The starting design is a 118-residue nanobody modelled against a largely helical face of methylated-DNA--[protein]-cysteine S-methyltransferase from Acholeplasmataceae.

Target sequence: MLYYDLYTYKSWQFLILASDFGLRSIDLYDNQDLSSYMKLDIKTRVFKDALNDYFKGIPFPSDLKLDLLGTDFQKKVWQALLTIPFGKTRSYKDIAQAIGSPKAYQAVGNAVGKNPILVCVPCHRIITADGHLGGFSSDIQLKIELLNLEGSSFI

Starting nanobody: QVQLVETGGGLVQAGGSLRLSCATSGFLKGANAQGWYRQAPGKERELVASIFLSGFIVYADSVKGRFTISRDNAKNTISLEMNSLKPDDTAVYYCNIKSGGYYAGENWGQGTQVTVSS

The two are predicted to dock like this:
Amino acid sequence: MLYYDLYTYKSWQFLILASDFGLRSIDLYDNQDLSSYMKLDIKTRVFKDALNDYFKGIPFPSDLKLDLLGTDFQKKVWQALLTIPFGKTRSYKDIAQAIGSPKAYQAVGNAVGKNPILVCVPCHRIITADGHLGGFSSDIQLKIELLNLEGSSFI
Amino acid sequence: QVQLVETGGGLVQAGGSLRLSCATSGFLKGANAQGWYRQAPGKERELVASIFLSGFIVYADSVKGRFTISRDNAKNTISLEMNSLKPDDTAVYYCNIKSGGYYAGENWGQGTQVTVSS
């Protein structure tokens, strides 16, 4: 069973999905069908509050329970993303090194692009080694917003 | 700020073993990753082994099967058991913690020298 809630920040709406094991997904909401999900506040409140606090400049708690579904490689990449401090950035090379696969740049990029939990798993903190924004699988304006909120530098 | 102190380095002959230990100034609760890096003269610092909060453990390819990282919650220590040491393992070894939160960031120890002679 997946539980949902919606969160609005400026012009963006986020769909929050939680399971009984933890936060499953945060994605941009654009009227996706919610009929298979349950609206149950007690199952999603901690994650919605954490997201709200984030937009007030308070980092996500490091012990927030996440329900990450993916390959072992994908999960290692997403766990390495979680090590990037609020207000700091890293490159794909940095992540490849952190997971013990220092030449796996393309595979790391693919895994970063498949991040299931926007904002919380901080794929927006990945920029190129020379400081350019690079890609973002969602809204590039959202990436700019998140980096600016965090006080990060980029070109 | 968490302070990290590495011990257990030294001189060992090739084929030998060492156990590195990292004492922390407090609990490492909530850290997103804890591990060991190493740096040989003239080279970049490289990952040796890391434990993620989720429980995943990663090793550099060059040390798989020879090195084992562990954590002892009762002693607030992170350990690296190094077996079948090679001259190429000669480096300064650094204990490290990383967190995505406000207060922890990245913390490094001062390092301990490991020298493997042939």

All structures and binding effects described here are inferred by computation rather than observed. Residues are numbered sequentially along each chain, not by an antibody convention.

The binder's CDR2 lies along a target helix, with F52 against Q79, A80 and T83, S54 against Q79, and F56 against K75. Binder V58 bridges target K76 and I99, and framework L47 also meets I99. From CDR1, N32 rests on target L82 and T83, while the G30 backbone hydrogen-bonds to target S62. In CDR3, K98 meets target T83, G100 forms backbone hydrogen bonds with target L82 and F86, Y102 lies on target P59 and F86, and E106 makes a salt bridge with target R90. This design is the initial running best.

## Mutant 1

Following F52Y+F56H+Y59T+G100M, predicted affinity decreases relative to the running best. The mutant cannot be placed reliably, so its contacts are unknown. It alters the rings lying on the target helix and adds bulk where the backbone bonds to target L82 and F86, but no substitution can be singled out.

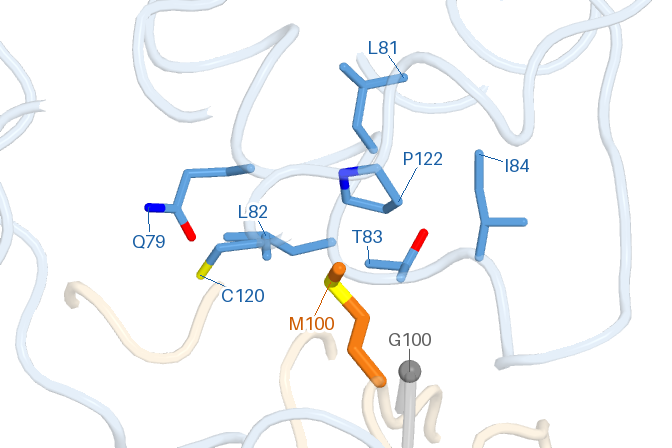
Binder G100M, with the mutant overlaid on the earlier pose, showing the old residue in gray, the new in orange, and target residues including L82, T83 and I84 in blue. Throughout, dashed lines are the polar contacts of just the one model drawn; the discussion ignores those that don't recur across predictions.

## Mutant 2

S54E+S99T is a predicted regression from the running best. No dependable binding geometry emerges. A long, charged glutamate may fit poorly where serine rests on target Q79, although the added methyl at binder position 99 could also contribute.

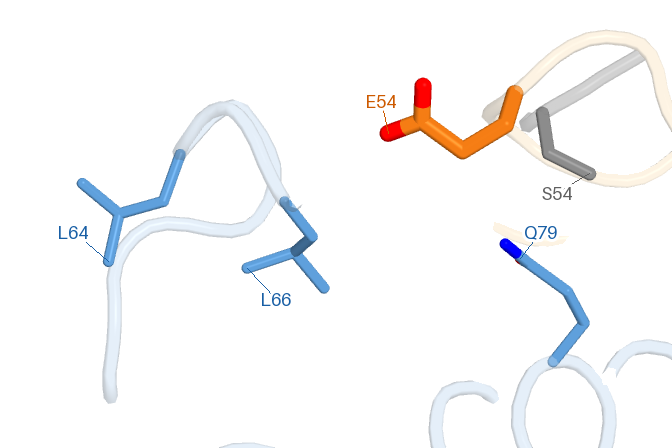
Binder S54E with target L64, L66 and Q79.

## Mutant 3

G100V yields a binder expected to grip the target about as firmly as the running best, which stays unchanged. Valine trades the backbone bonds to target L82 and F86 for packing on T83 and P85. The binder also loses contacts from G30, N32 and Y102 to target S62, L82 and P59, respectively, so gains and losses plausibly cancel.

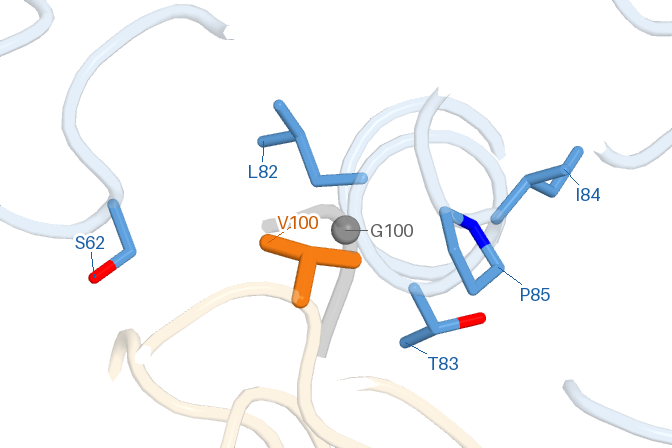
Binder G100V with target S62, L82, T83 and P85.

## Mutant 4

Computed affinity following K98I+G100V+A104F+G105Y increases over the running best, and all four substitutions are carried forward. V100 again covers target T83 and P85, and F104 reaches P85, which alanine did not steadily contact. I98 only grazes target T83, and Y105 has no lasting partner. Binder N32 now hydrogen-bonds to the target L82 backbone, while F56 shifts from target K75 to K76, which also gains a like-charged neighbour in binder K64.

Aromatic rings pack well on proline, making F104 a plausible contributor. However, the evidence shows only that G100V is insufficient by itself.

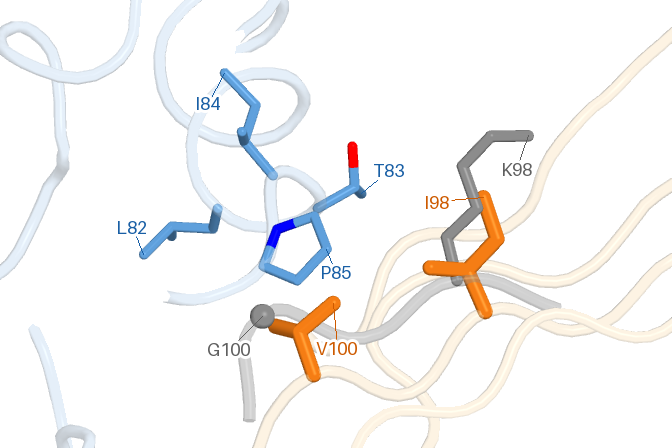
Binder G100V and K98I with target L82, T83, I84 and P85.

## Mutant 5

F56L is a large predicted improvement and becomes the running best. Phenylalanine lay against target K76, whereas leucine settles on K75. Lysines offer hydrocarbon stems beneath their charged tips, and a branched aliphatic side chain may fit these better than a rigid ring. The modest contact change does not fully explain so large a gain.

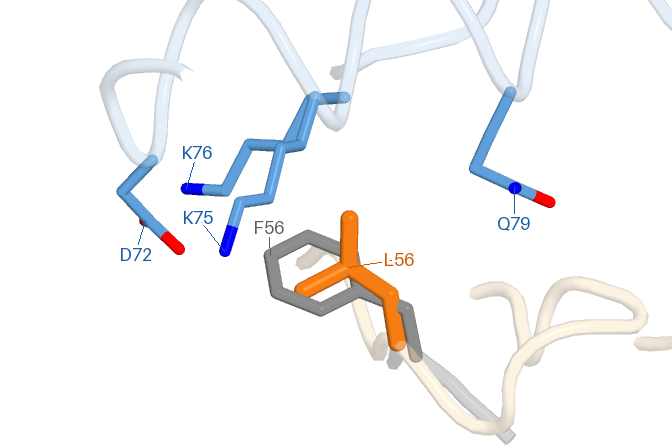
Binder F56L with target D72, K75, K76 and Q79.

## Mutant 6

F52W+L53K+S54R+V58I yields a binder predicted to hold the target far less firmly than the running best. Its placement is uncertain. Larger side chains may crowd the helix around target Q79, and the added positive charges may be unwelcome near target K75 and K76.

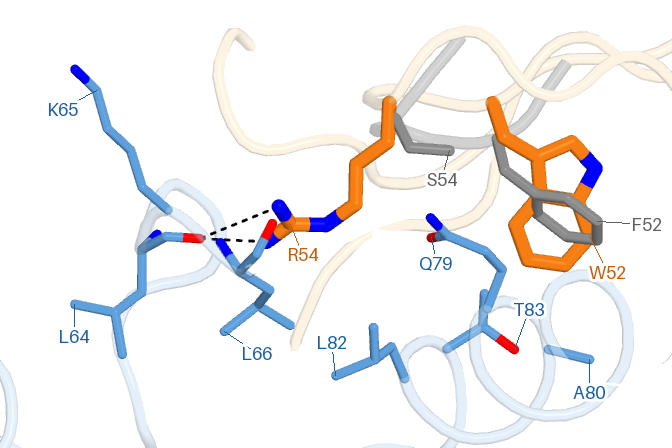
Binder F52W and S54R with target residues including Q79, A80 and T83.

## Mutant 7

With F52Y+S54T+G101W+F104H, modelled affinity falls far below that of the running best. No reliable complex is obtained. The substitutions alter both the CDR2 contact around target Q79 and the ring on target P85, while greatly enlarging a CDR3 glycine, so the cause remains unresolved.

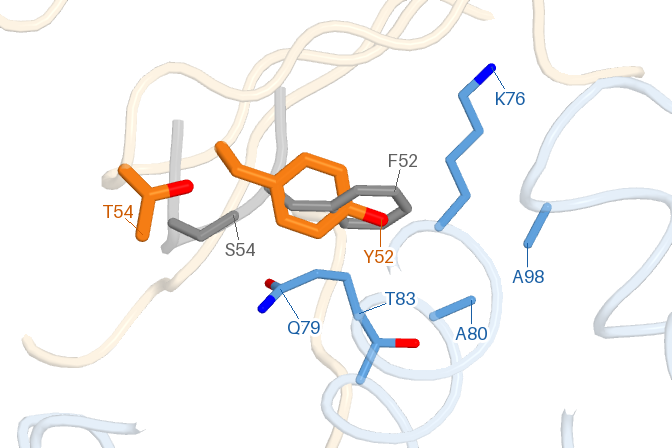
Binder F52Y and S54T, overlaid on the earlier pose, with target K76, Q79, A80 and T83.

## Mutant 8

L56N marks a large computed regression from the running best. Where leucine packed against target K75, asparagine only brushes K75 and Q79. The two side chains are similarly branched, which suggests that this site needs leucine's nonpolar surface and that a polar amide cannot replace it.

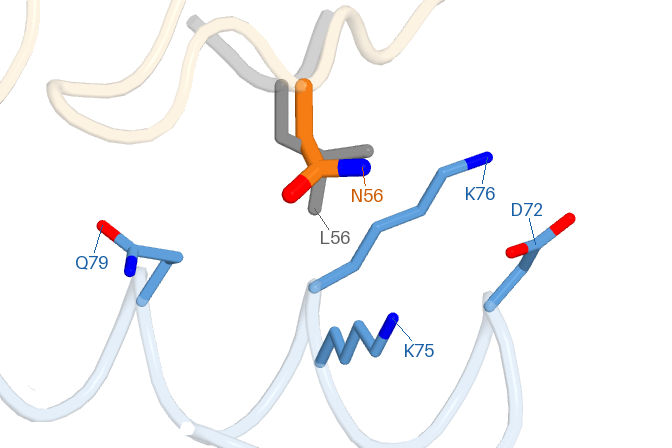
Binder L56N with target D72, K75, K76 and Q79.

## Mutant 9

L56W+G101T gives a binder whose predicted grip is far weaker than that of the running best. Its new contacts cannot be assigned. Tryptophan may be too bulky beside target K75, consistent with the preference for leucine over phenylalanine, but replacing the flexible glycine near target P59 and F60 may matter too.

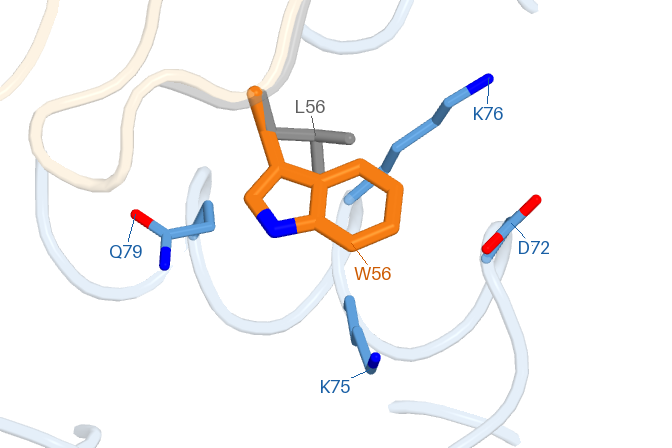
Binder L56W with target D72, K75, K76 and Q79.

## Mutant 10

Following V58A+Y59F, predicted affinity rises above the running best, and both substitutions are carried forward. Alanine gives up target K76 but retains I99, while F59, like the tyrosine before it, only skims target I99 and G100. Binder L47 gains packing on target G100. A smaller residue at position 58 may let the framework settle closer, although neither substitution is tested alone.

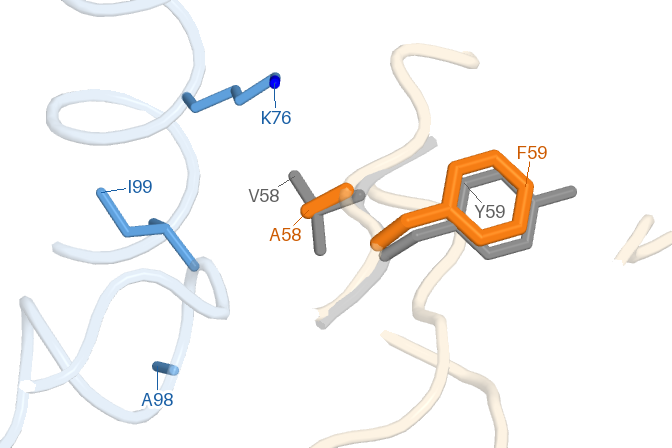
Binder V58A and Y59F with target K76, A98 and I99.

## Mutant 11

F52Y+Y102I is a large predicted setback relative to the running best. Y52 keeps target Q79 but loses A80, and I102 scarcely reaches target P59, on which tyrosine lay. Binder N32 also loses target T83. A new hydrogen bond from binder D61 to target S101 apparently cannot offset the poorer packing.

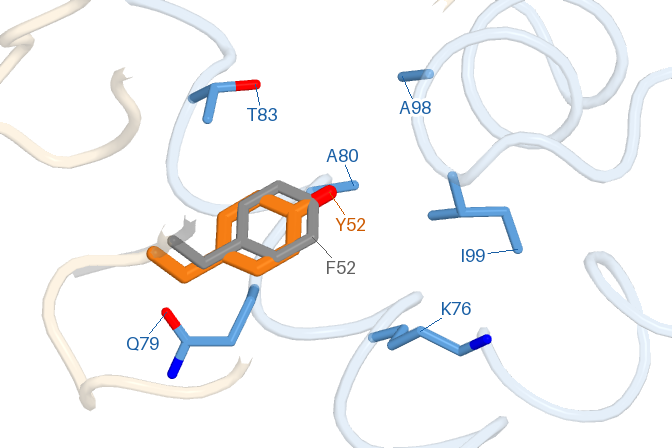
Binder F52Y with target residues including Q79, A80 and T83.

## Mutant 12

G30S+F52E+L53I+Y102Q yields a binder expected to grip far less firmly than the running best. It has no well-defined placement. The rings covering target Q79, A80 and P59 give way to charged or polar side chains, so lost nonpolar packing is a reasonable but unproven explanation.

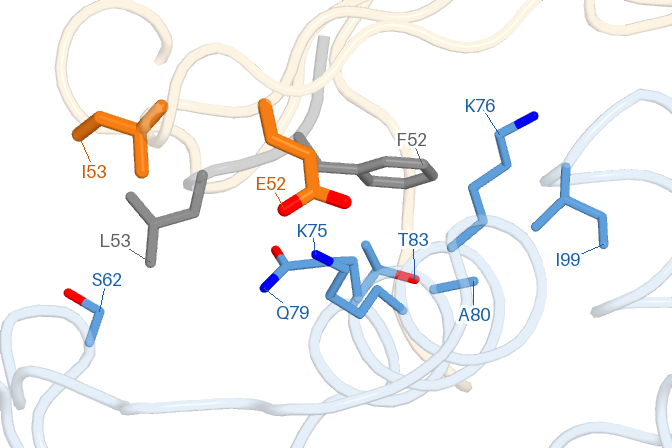
Binder F52E and L53I, overlaid on the earlier pose, with target residues including S62, Q79, A80 and T83.

## Mutant 13

Computed affinity following G101F drops sharply from the running best. Glycine lightly touched target P59 and F60, whereas phenylalanine rests on target S62. That added contact does not explain the loss. One possibility is that a purely nonpolar ring displaces the loop without making compensating hydrogen bonds.

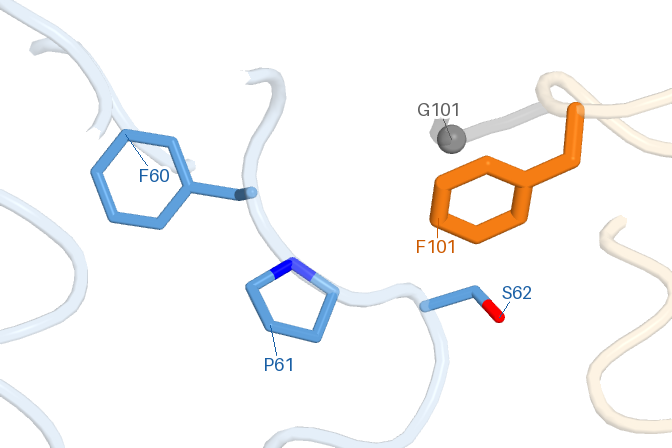
Binder G101F, with the earlier binder overlaid on the new pose, beside target F60, P61 and S62.

## Mutant 14

V100T is a modelled regression from the running best. Threonine preserves the packing on target T83 and P85 and adds a hydrogen bond to the target L82 backbone. Because the shape changes little, the bond may simply fail to repay the cost of removing water from the hydroxyl.

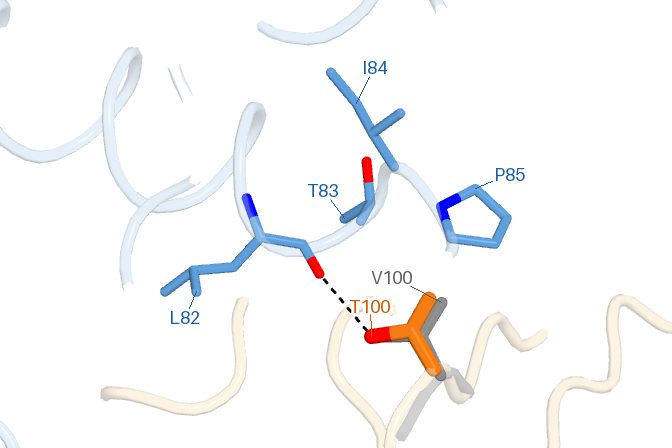
Binder V100T with target L82, T83, I84 and P85.

## Mutant 15

I98R produces a binder predicted to hold on far more weakly than the running best. Isoleucine only grazed target T83, and the mutant cannot be positioned with confidence, so contacts offer little explanation. The starting design accommodates lysine here, which argues against blaming positive charge alone.

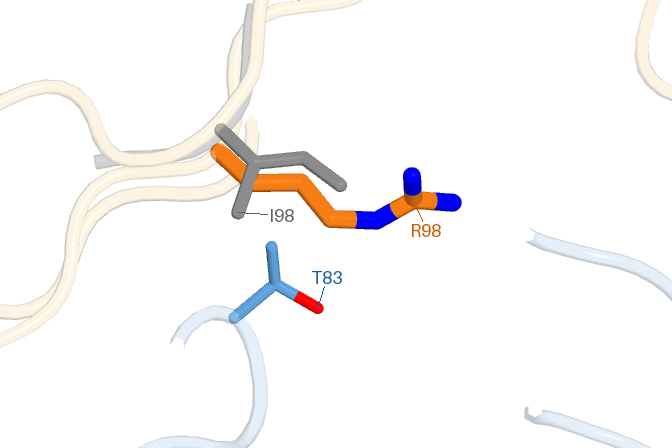
Binder I98R with target T83.

## Mutant 16

After S54D+L56Y+F59Y+F104N, expected affinity decreases greatly against the running best. The bound arrangement is unresolved. The substitutions replace the serine at target Q79, the leucine across target K75 and K76, and the ring on target P85 with more polar residues, perhaps weakening several patches together.

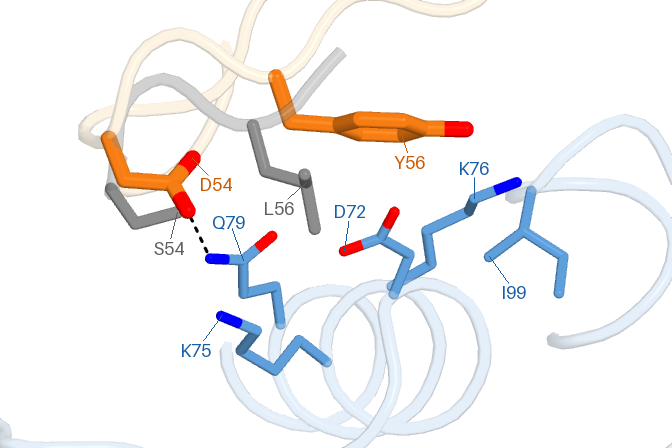
Binder L56Y and S54D with target D72, K75, K76, Q79 and I99.

## Mutant 17

S54T+I57L is a predicted step back from the running best. T54 still lies against target Q79, but the hydrogen bond from its backbone to that residue disappears. L57, like isoleucine, makes only marginal contact with target K76. The lost bond is the more evident candidate, though the substitutions are not separated.

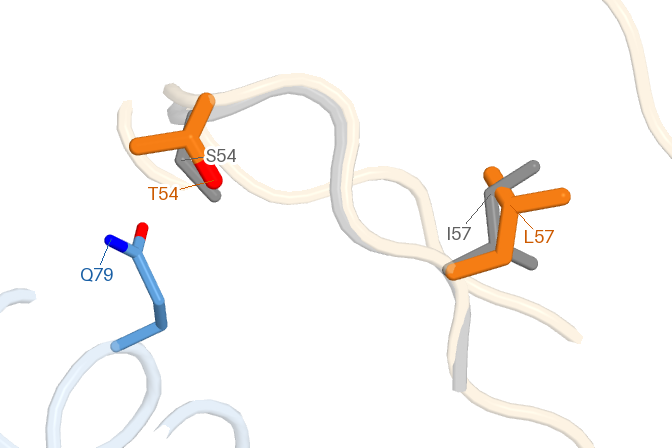
Binder S54T and I57L with target Q79.

## Mutant 18

F59H+G101Y+Y102W+F104I yields a binder modelled to grip about as firmly as the running best, and it is not adopted. Y101 packs against target F60 and S62 and hydrogen-bonds to their backbone, while binder Y105 gains a bond to target R90. In exchange, W102 and I104 lose hold of target P59 and P85, and binder D61 loses its backbone bond to target G100. H59 stays peripheral.

These changes appear to balance. Position 101 can therefore accept a ring in some settings, perhaps when it also offers hydrogen bonding.

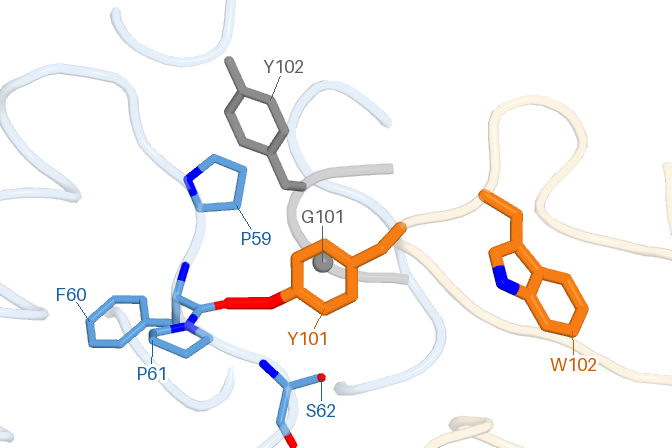
Binder G101Y and Y102W, with the earlier binder overlaid on the new pose, beside target P59, F60, P61 and S62.

## The final design

The overall best is mutant 10, which carries F56L+V58A+Y59F+K98I+G100V+A104F+G105Y relative to the start. It is predicted to bind far better than the starting design, with a confidently modelled interface.

Final sequence: QVQLVETGGGLVQAGGSLRLSCATSGFLKGANAQGWYRQAPGKERELVASIFLSGLIAFADSVKGRFTISRDNAKNTISLEMNSLKPDDTAVYYCNIISVGYYFYENWGQGTQVTVSS

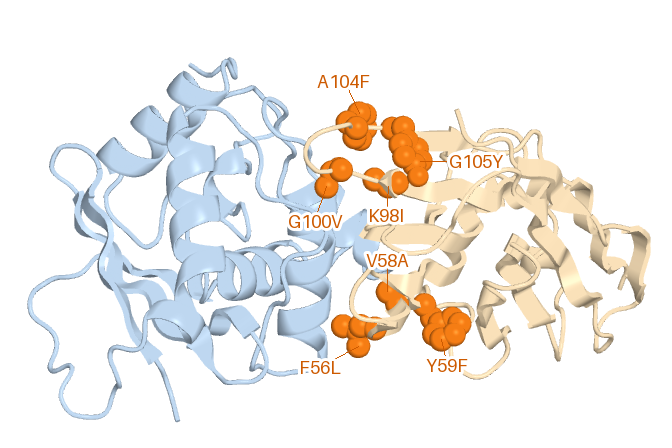
The final complex, with the target in pale blue, the binder in pale orange and side chains that differ from the start as orange spheres.

## What the target favors

The predictions favor compact, mostly nonpolar packing along the target helices. The clearest preference is leucine at binder position 56, against target K75 and K76, where phenylalanine and asparagine both fare much worse. Binder F52 covers target Q79 and A80, S54 bonds through its backbone to Q79, and A58 and L47 meet target I99. Binder N32 and D61 add hydrogen bonds to the target backbone at L82 and G100.

In CDR3, the favored arrangement places V100 on target T83 and P85, with the rings of Y102 and F104 on target P59 and P85. Those ring contacts appear replaceable when others compensate.

The predictions disfavor threonine at binder position 100, arginine at 98 and phenylalanine alone at 101. Every mutant altering F52 or S54 also fares worse, although always alongside other substitutions, so both are best retained. An extra hydrogen bond does not by itself improve predicted binding on this surface, where close nonpolar fit appears the better guide.